Side-chain edits in a minibinder against a Fulvivirga DUF2383 protein

A protein surface that mixes charged and oily side chains poses a chemical problem. Covering an oily group is usually favorable, but covering a charge strips away its water, a cost that a polar partner must repay. The target here, a DUF2383 domain-containing protein from Fulvivirga, offers such a surface, built mostly from helices. All structures and changes in binding described here are predicted by a computational model, not measured.

Target sequence: MSSEKKAIKDVLDICHDGIKGYEQAAKDIHNEEFRTIFNRLAQQRKLFIEELKNDMRDRGAELEDTGTIKGYFHRNWLDLKAKFSEKEDTVIIDEARTGEKEALEVYEKAINSDVPRYIKDRLEQQKRLIAGAIEQLNEFEREVTAHHGSSI

Starting binder sequence: MSEIERLARLILRAVRNGDLERVAREVARRNLDGEDFDRLRRAARKSDARVNFFRFERIFRKIERYAEER

Backbone model:
Amino acid sequence: MSSEKKAIKDVLDICHDGIKGYEQAAKDIHNEEFRTIFNRLAQQRKLFIEELKNDMRDRGAELEDTGTIKGYFHRNWLDLKAKFSEKEDTVIIDEARTGEKEALEVYEKAINSDVPRYIKDRLEQQKRLIAGAIEQLNEFEREVTAHHGSSI
Amino acid sequence: MSEIERLARLILRAVRNGDLERVAREVARRNLDGEDFDRLRRAARKSDARVNFFRFERIFRKIERYAEER
């Protein structure tokens, strides 16, 4: 597999991982506003995948979407329903932030690879939105912490 | 401790410390079939209900990728 196809595959994979992560985070979070944010971010990652697919299709490029592993394994959150998480909201938010920072690393690597310019432009746009998501999580976490009387 | 339980502990340690790439390759070399892979996912999730879900999904996807490449 070419380094270009590998880079794009890695981006698609991290987006799919993000969808599942945010969907689970929305199930586990107690704060209603964060639940809304997490659901929106899951949808954003779905849109990222669609944008890349459309861009490549519009240029006749072959795209292999591997978020639905076909051969050896079947990835199915519903079949492997994990026990409900007992994590505090701050832990869930920190995990999401860590995951988004890791997604930024995948995007940066792909942007610096041999991908065509139209893909690079798309990845830069999506990367900026991921950075915005991190800032949104940081800002809202500070607001939540202030409500707990953070002087202590 | 069974081999599945040992691999699950290895995966959970990798999730906690971020060493996903190396451990994913190690687990993929075990040639697990789909049933054993599903058992491994369940064992790892059950052993640590507080696992970072984002990394958990990522390491299992990496295992699948490396297993497919062999």
């Amino acid at each position: 597999m070419s380094s270009e196809k590998k880079a794009i595959k890695d981006v698609l994979d991290i987006c799919h991982d993000g969808i599942k992560g945010y969907e689970q985070a929305a199930k586990d979070i107690h704060n209603e506003e964060f639940r809304t944010i997490f659901n929106r971010l899951a949808q954003q990652r779905k849109l990222f995948i669609e944008e890349l697919k459309n861009d490549m299709r519009d240029r006749g490029a072959e795209l292999e979407d591997t978020g639905t592993i076909k051969g050896y394994f079947h990835r199915n959150w519903l079949d492997l329903k994990a026990k409900f998480s007992e994590k505090e909201d701050t832990v869930i938010i920190d995990e999401a932030r860590t995951g988004e920072k890791e997604a930024l690393e995948v995007y940066e690597k792909a942007i610096n690879s041999d991908v065509p310019r139209y893909i690079k432009d798309r990845l830069e746009q999506q990367k900026r939105l991921i950075a915005g998501a991190i800032e949104q999580l940081n800002e809202f976490e500070r607001e939540v912490t202030a409500h707990h009387g953070s002087s202590i | 401790m069974s081999e599945i339980e040992r691999l699950a502990r290895l995966i959970l340690r990798a999730v906690r410390n971020g060493d996903l790439e190396r451990v994913a390759r190690e687990v993929a070399r075990r040639n697990l079939d789909g049933e054993d892979f599903d058992r491994l996912r369940r064992a790892a999730r059950k052993s640590d209900a507080r696992v970072n879900f984002f990394r958990f999904e990522r390491i299992f996807r990496k295992i699948e990728r490396y297993a497919e490449e062999r």

The starting binder, a 70-residue minibinder, has no reliably predicted position on the target. Each candidate carries several edits and is compared with the parent sequence, meaning the best design so far.

Candidate 1 makes the edits Arg50→Gly in a binder loop and Phe53→His, Arg65→His and Glu68→Ile in helix 4. With the parent sequence unplaced, the old residues have no dependable contacts. The candidate ranks lower. It also lacks a reliable pose, so contacts cannot explain the drop.

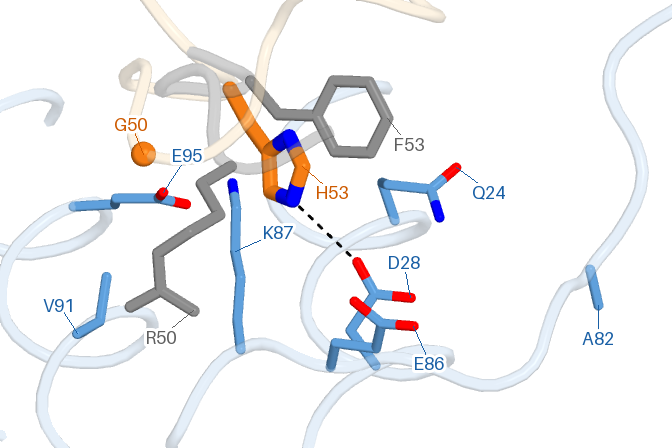
Phe53→His and Arg50→Gly near target Gln24, Asp28, Lys87 and Glu95, with old side chains gray, new ones orange and target residues blue. Dashes in these pictures mark polar contacts in a single prediction; some don't hold up in repeat predictions, and the text doesn't count them.

Candidate 2 combines Phe37→Leu in helix 3 with Glu57→Trp and Arg61→Trp in helix 4, again at positions with no known contacts. It ranks lower than the parent sequence. The pose stays uncertain, so adding large aromatic rings is not enough in this combination.

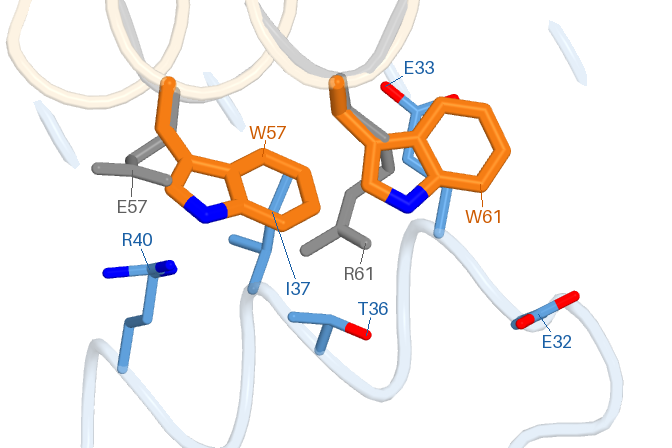
Arg61→Trp and Glu57→Trp, with the old binder overlaid on the new pose, near target Glu33, Thr36, Ile37 and Arg40.

Candidate 3 replaces charged residues, none with an established partner: Arg45→Leu in helix 3, Arg50→Gly in the loop, and Glu57→Phe and Glu64→Leu in helix 4. It ranks higher and becomes the parent sequence. A defined pose appears, with Phe57 against target Lys20, Gly21 and Leu80, and Leu64 against target Ile69 and Trp77. Leu45 grazes target Leu80, and Gly50 brushes target Ser85, Lys87 and Glu95. Trading charges for hydrophobic groups plausibly creates a face that can be buried, though no single edit can be credited.

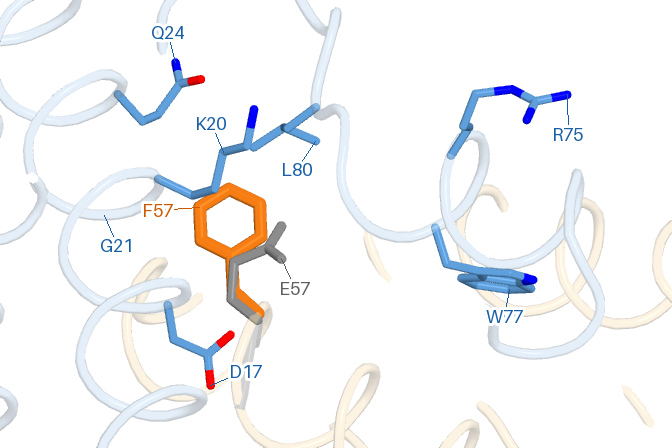
Glu57→Phe among target Lys20, Gly21, Gln24, Trp77 and Leu80.

Candidate 4 carries Leu40→Arg, Arg41→Glu, Arg58→His and Phe60→Ile. Leu40 has no lasting contact, while Arg41 and Phe60 rest on target Trp77. Arg58 lies along target Ile14 and Asp17 and forms a salt bridge with target Glu102. The result ranks far lower, and the pose becomes unreliable. Histidine is shorter than arginine and mostly neutral, so losing that salt bridge is one possible cause.

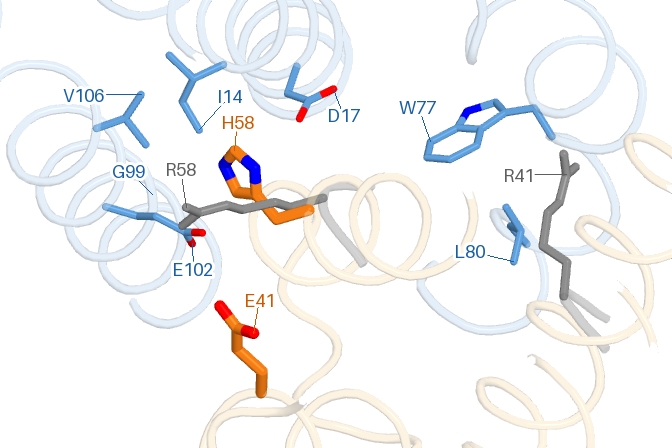
Arg58→His and Arg41→Glu with target Ile14, Asp17, Trp77 and Glu102.

Candidate 5 introduces Leu40→Phe, Phe57→Glu, Phe60→Met and Glu68→Arg. Leu40 is off the interface, Phe57 covers target Lys20, Gly21 and Leu80, Phe60 meets target Trp77, and Glu68 meets target Ile69. This combination ranks far lower and cannot be placed with confidence. A carboxylate at 57 would be costly to bury where the ring sat, although the other edits may contribute.

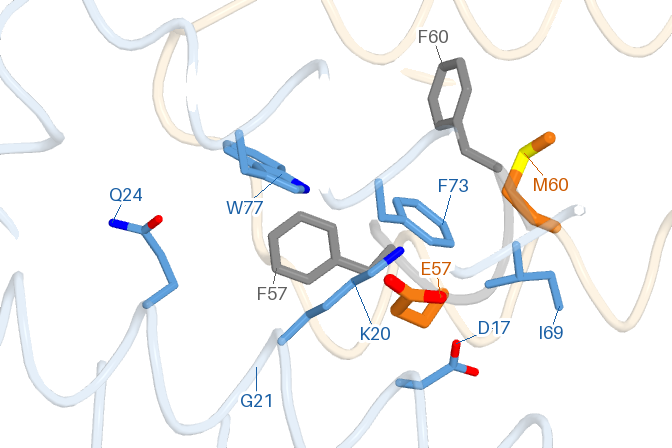
Phe57→Glu and Phe60→Met near target Lys20, Gly21, Phe73 and Trp77.

Candidate 6 has Arg41→Tyr, Arg55→Asn and Leu64→Gln. In the parent sequence, Arg41 touches target Trp77, Arg55 pairs with target Glu102, and Leu64 leans on target Ile69 and Trp77. It ranks far lower, with no dependable pose. Removing a charge pair and making an oily contact polar could each do harm.

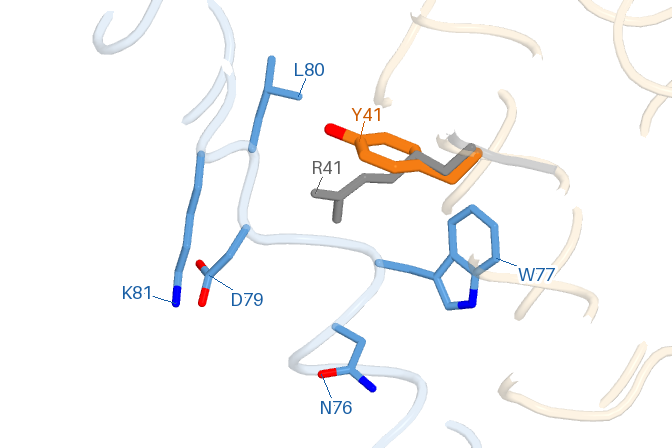
Arg41→Tyr, overlaid on the earlier pose, near target Asn76, Trp77 and Leu80.

Candidate 7 brings Asp38→Gly, Phe54→Leu, Leu64→Ala and Ala67→Asp. Asp38 skims target Trp77, Leu64 contacts target Ile69 and Trp77, and Ala67 has no regular partner. Phe54 nestles among target Gly18, Gly21, Tyr22, Glu95, Ala96 and Gly99. The candidate ranks far lower and loses its defined pose. Glycines and alanine leave room on a helix surface for a flat ring, which leucine may fill poorly, but that edit is not isolated.

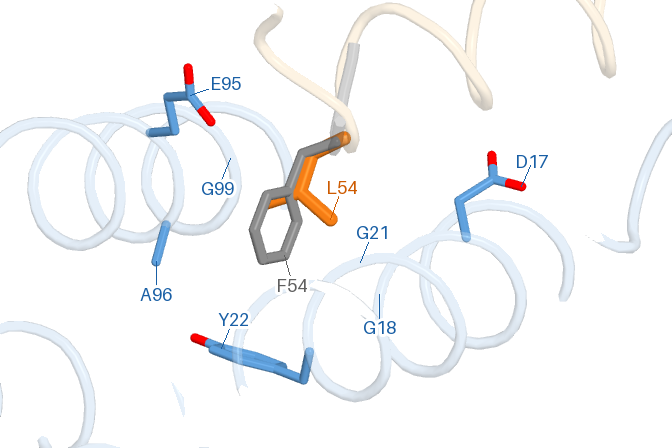
Phe54→Leu, overlaid on the earlier pose, among target Gly18, Gly21, Tyr22, Ala96 and Gly99.

Candidate 8 pairs Phe37→Ile and Leu40→Ala with Arg61→Trp. Phe37 touches target Trp77, and Leu40 makes no steady contact. Arg61 runs past target Asp13 and Leu78 and forms a salt bridge with target Asp17. The ranking is far lower, and the placement uncertain. Tryptophan cannot balance those acidic groups, and the helix 3 edits might also disturb the binder's own packing.

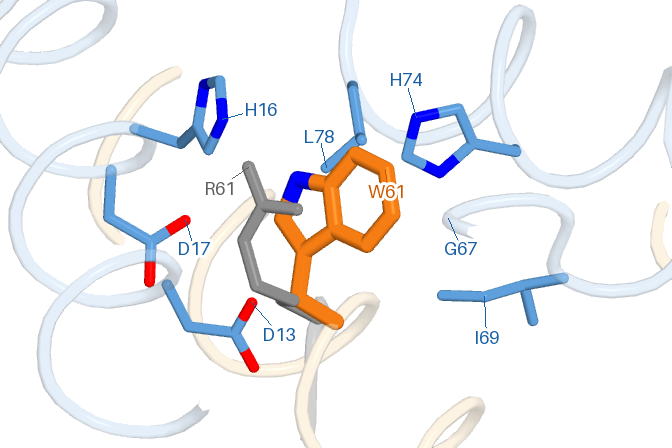
Arg61→Trp, overlaid on the earlier pose, near target Asp13, His16, Asp17 and Leu78.

Candidate 9 makes Arg41→Ala in helix 3 and Ala49→Pro in the loop. Arg41 rests on target Trp77, and Ala49 only grazes target Ser85 and Lys87. It ranks higher, and both edits are carried forward. Ala41 still touches target Trp77, while Pro49 sits against target Phe84 and Ser85 and hydrogen-bonds to the serine through its backbone. Binder Leu45 and Val51 now reach target Phe84, and Phe53 reaches target Ala25, though Phe54 leaves target Gly18. Proline restricts backbone motion and may hold the loop in a matching shape, but removing the arginine could also matter.

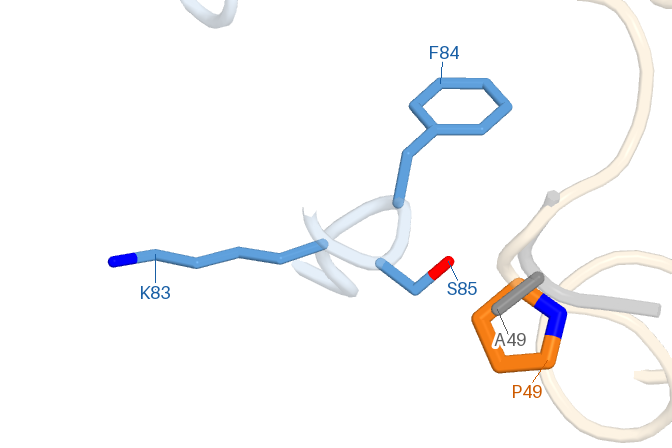
Ala49→Pro beside target Lys83, Phe84 and Ser85.

Candidate 10 tries Arg58→Leu and Phe60→Gln. Arg58 contacts target Ile14 and Asp17 and pairs with target Glu102, while Phe60 lies on target Trp77. This pair ranks far lower, leaving no trustworthy pose. As in candidate 4, both positions change together, so the lost charge and the lost ring cannot be told apart.

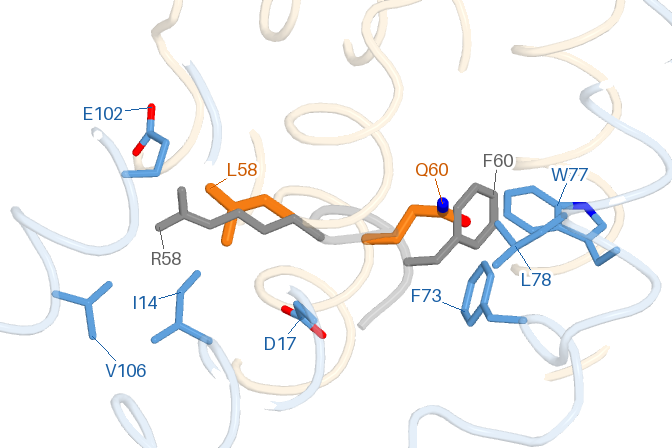
Arg58→Leu and Phe60→Gln with target Ile14, Asp17, Trp77 and Glu102.

Candidate 11 contains Val51→Glu and Phe57→Tyr. Val51 touches target Phe84, and its backbone hydrogen-bonds to target Lys87. Phe57 is surrounded by target Lys20, Gly21, Gln24, Leu78 and Phe84. It ranks far lower, and the model no longer settles on a pose. Both edits put polar groups beside target Phe84, where they may lose water without finding a partner.

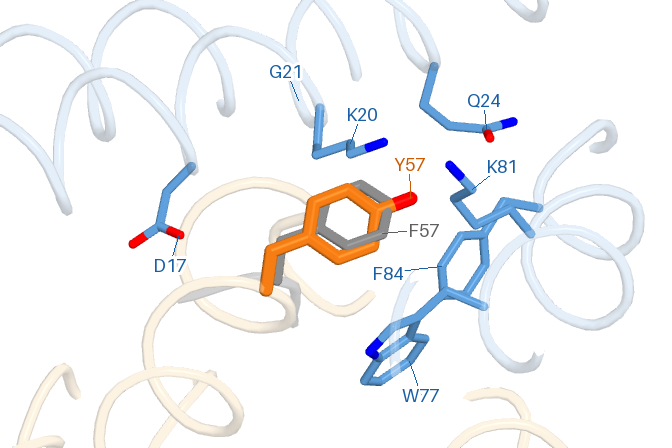
Phe57→Tyr near target Lys20, Gly21, Gln24 and Phe84.

Candidate 12 makes Phe53→Tyr, Ala67→Lys and Arg70→Gln. Phe53 contacts target Gln24, Ala25, Asp28, Phe84, Lys87 and Ile92, with a backbone hydrogen bond to target Glu95. Ala67 brushes target Ile69, and Arg70 has no steady contact. The candidate ranks higher and takes over as the parent sequence. Tyr53 gives up target Ile92 and Glu95 but keeps the other packing and adds a hydrogen bond to target Asp28. Lys67 and Gln70 make no lasting contacts, so a hydroxyl with a ready partner is the likeliest explanation, though it is not tested alone.

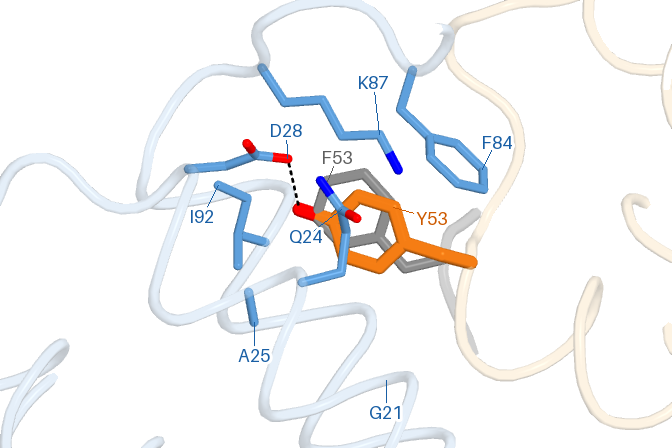
Phe53→Tyr among target Gln24, Ala25, Asp28, Phe84 and Lys87.

Candidate 13 applies Asn52→Phe and Arg65→Leu. Asn52, in the loop, lies against target Glu95, and Arg65 just reaches target Asp13. It ranks far lower. Yet Phe52 touches target Glu95 and Thr98, Leu65 grazes target Lys9, Asp13 and Tyr72, and Phe54 gains target Gly18 and Gly99. The added contacts do not explain the drop, though oily groups may be poor neighbors for these mostly polar residues.

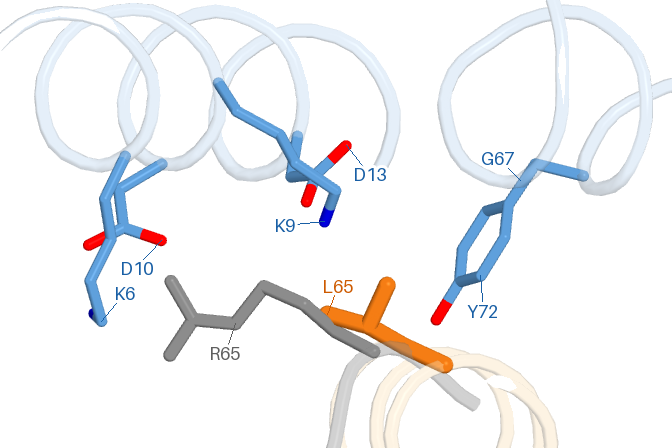
Arg65→Leu near target Lys9, Asp13 and Tyr72.

Candidate 14 combines Asp33→Ser, Leu45→Ile, Tyr53→Arg and Leu64→Ala. Asp33 is off the interface, Leu45 covers target Leu80 and Phe84, Tyr53 packs around its hydrogen bond to target Asp28, and Leu64 spans target Ile69 and Phe73. The result ranks far lower. Ser33 skims target Tyr72, and Ile45 adds target Ala82. Arg53 forms salt bridges with target Asp28 and Glu95 but sits close to the like charge of target Lys87. Ala64 loses target Phe73, and Val51 loses its hydrogen bond to target Lys87. Repulsion and lost packing may outweigh the new charge pairs.

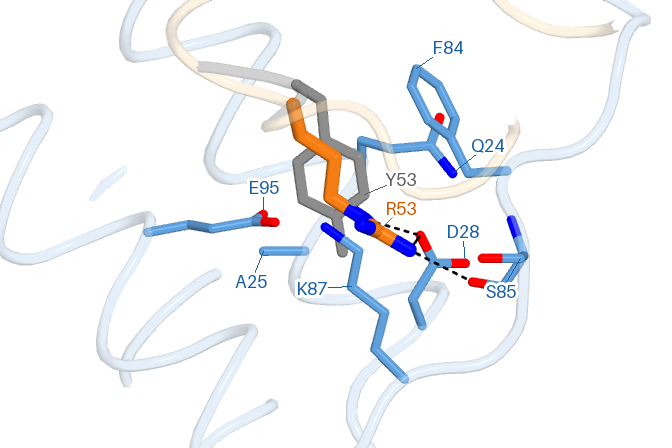
Tyr53→Arg with target Asp28, Phe84, Lys87 and Glu95.

Candidate 15 makes Phe60→Met and Leu64→Val, where Phe60 touches target Trp77 and Leu64 touches target Ile69 and Phe73. It ranks about level, and the parent sequence stays. Val64 keeps both partners, while Met60 has no steady contact. Elsewhere Ala41 gains target Leu80, Arg55 packs against target Glu102, and Phe56 leaves target Phe84. The ring at 60 appears dispensable here, which shifts suspicion toward the other edits in candidates 4, 5 and 10.

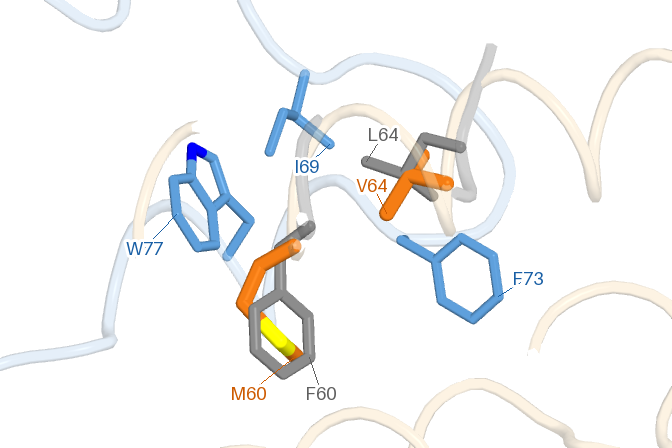
Leu64→Val and Phe60→Met beside target Ile69, Phe73 and Trp77.

Candidate 16 carries Asn52→Gln, Arg65→Gln and Glu68→Asp. Asn52 rests on target Glu95, while Arg65 and Glu68 lightly touch target Asp13 and Ile69, respectively. These edits rank lower. Gln52 hydrogen-bonds to the backbone of target Glu95, Gln65 grazes target Lys9 and Asp13, and Asp68 loses contact. Tyr53 and Phe54 gain contacts, but Gly50 loses a hydrogen bond to target Lys87 and Leu64 leaves target Ile69. As in candidate 13, removing a positive charge near target Asp13 may contribute.

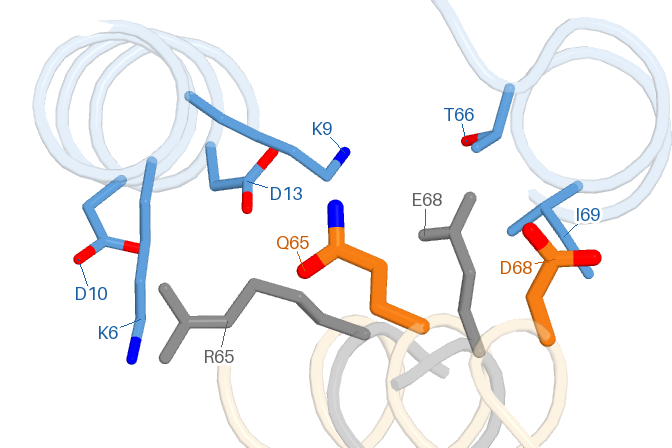
Arg65→Gln and Glu68→Asp near target Lys9, Asp13 and Ile69.

Candidate 17 introduces Tyr53→Phe, Phe57→Glu and Phe60→Met. Tyr53 hydrogen-bonds to target Asp28 amid its packing partners, Phe57 contacts target Lys20, Gly21, Trp77 and Phe84, and Phe60 touches target Trp77. It ranks far lower. Glu57 retains only target Lys20, Phe53 shifts to target Gln24, Leu78 and Lys81, and Pro49 loses its hold on target Ser85. Met60 still meets target Trp77. Since Phe53 and Met60 are each compatible with a defined pose in other designs, Glu57 is the leading suspect.

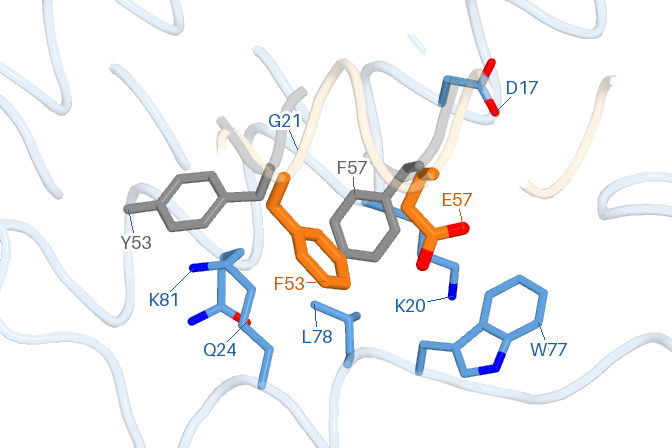
Tyr53→Phe and Phe57→Glu near target Lys20, Gly21, Gln24 and Trp77.

Candidate 18 makes Asp38→Ser and Phe57→Asp. Asp38 brushes target Asn76 and Trp77, and Phe57 lies against target Lys20, Gly21, Trp77 and Phe84. The candidate ranks far lower, without a reliable pose. A short acidic side chain probably cannot replace the ring's packing and may be repelled by nearby target Asp17.

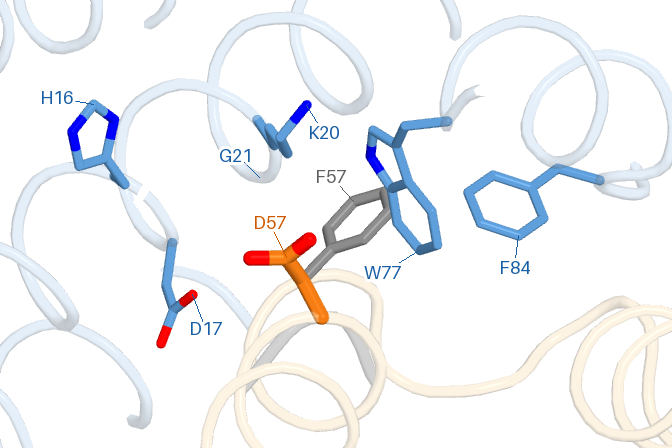
Phe57→Asp among target Asp17, Lys20, Gly21, Trp77 and Phe84.

The best design overall is candidate 12, which also keeps the edits of candidates 3 and 9. It ranks far higher than the start, and its interface is predicted with confidence.

Final binder sequence: MSEIERLARLILRAVRNGDLERVAREVARRNLDGEDFDRLARAALKSDPGVNYFRFFRIFRKILRYKEEQ

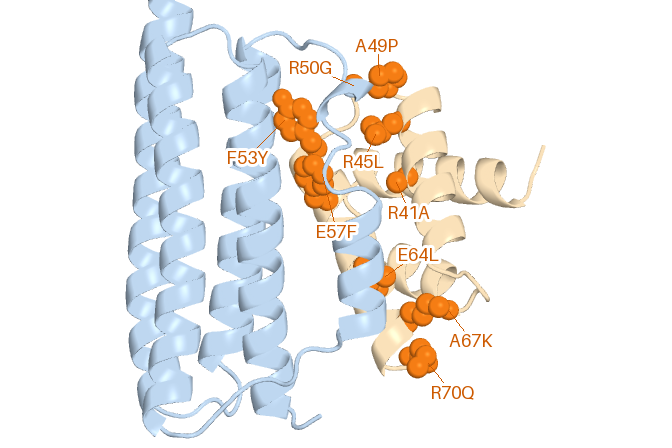
The whole final complex, with the target pale blue, the binder pale orange and the side chains that differ from the start as orange spheres.

The predictions favor a binder whose helix 4 lays aromatic rings across the target's small residues. Binder Phe54 covers target Gly21, Tyr22, Ala25 and Ala96, and Phe57 fits between target Lys20, Gly21, Trp77 and Phe84. Tyrosine suits position 53, where target Asp28 can accept its hydrogen bond. Along the acidic flank, the favored design keeps Arg55 and Arg58 for target Glu102 and Arg61 for target Asp17.

Hydrophobic side chains suit the remaining patches: binder Leu45 and Phe56 on target Leu80 and Phe84, Phe37 on target Phe73, and leucine or valine at 64 on target Ile69 and Phe73. Position 60 tolerates methionine in at least one setting. The binder loop of Pro49, Gly50 and Val51 offers backbone hydrogen bonds to target Ser85 and Lys87.

The predictions disfavor candidates that put an acid or tyrosine at 57, arginine at 53, or alanine or glutamine at 64, as well as those that remove the arginines facing the acidic flank. Because edits always come in groups, these preferences are inferences about single positions and remain to be tested experimentally.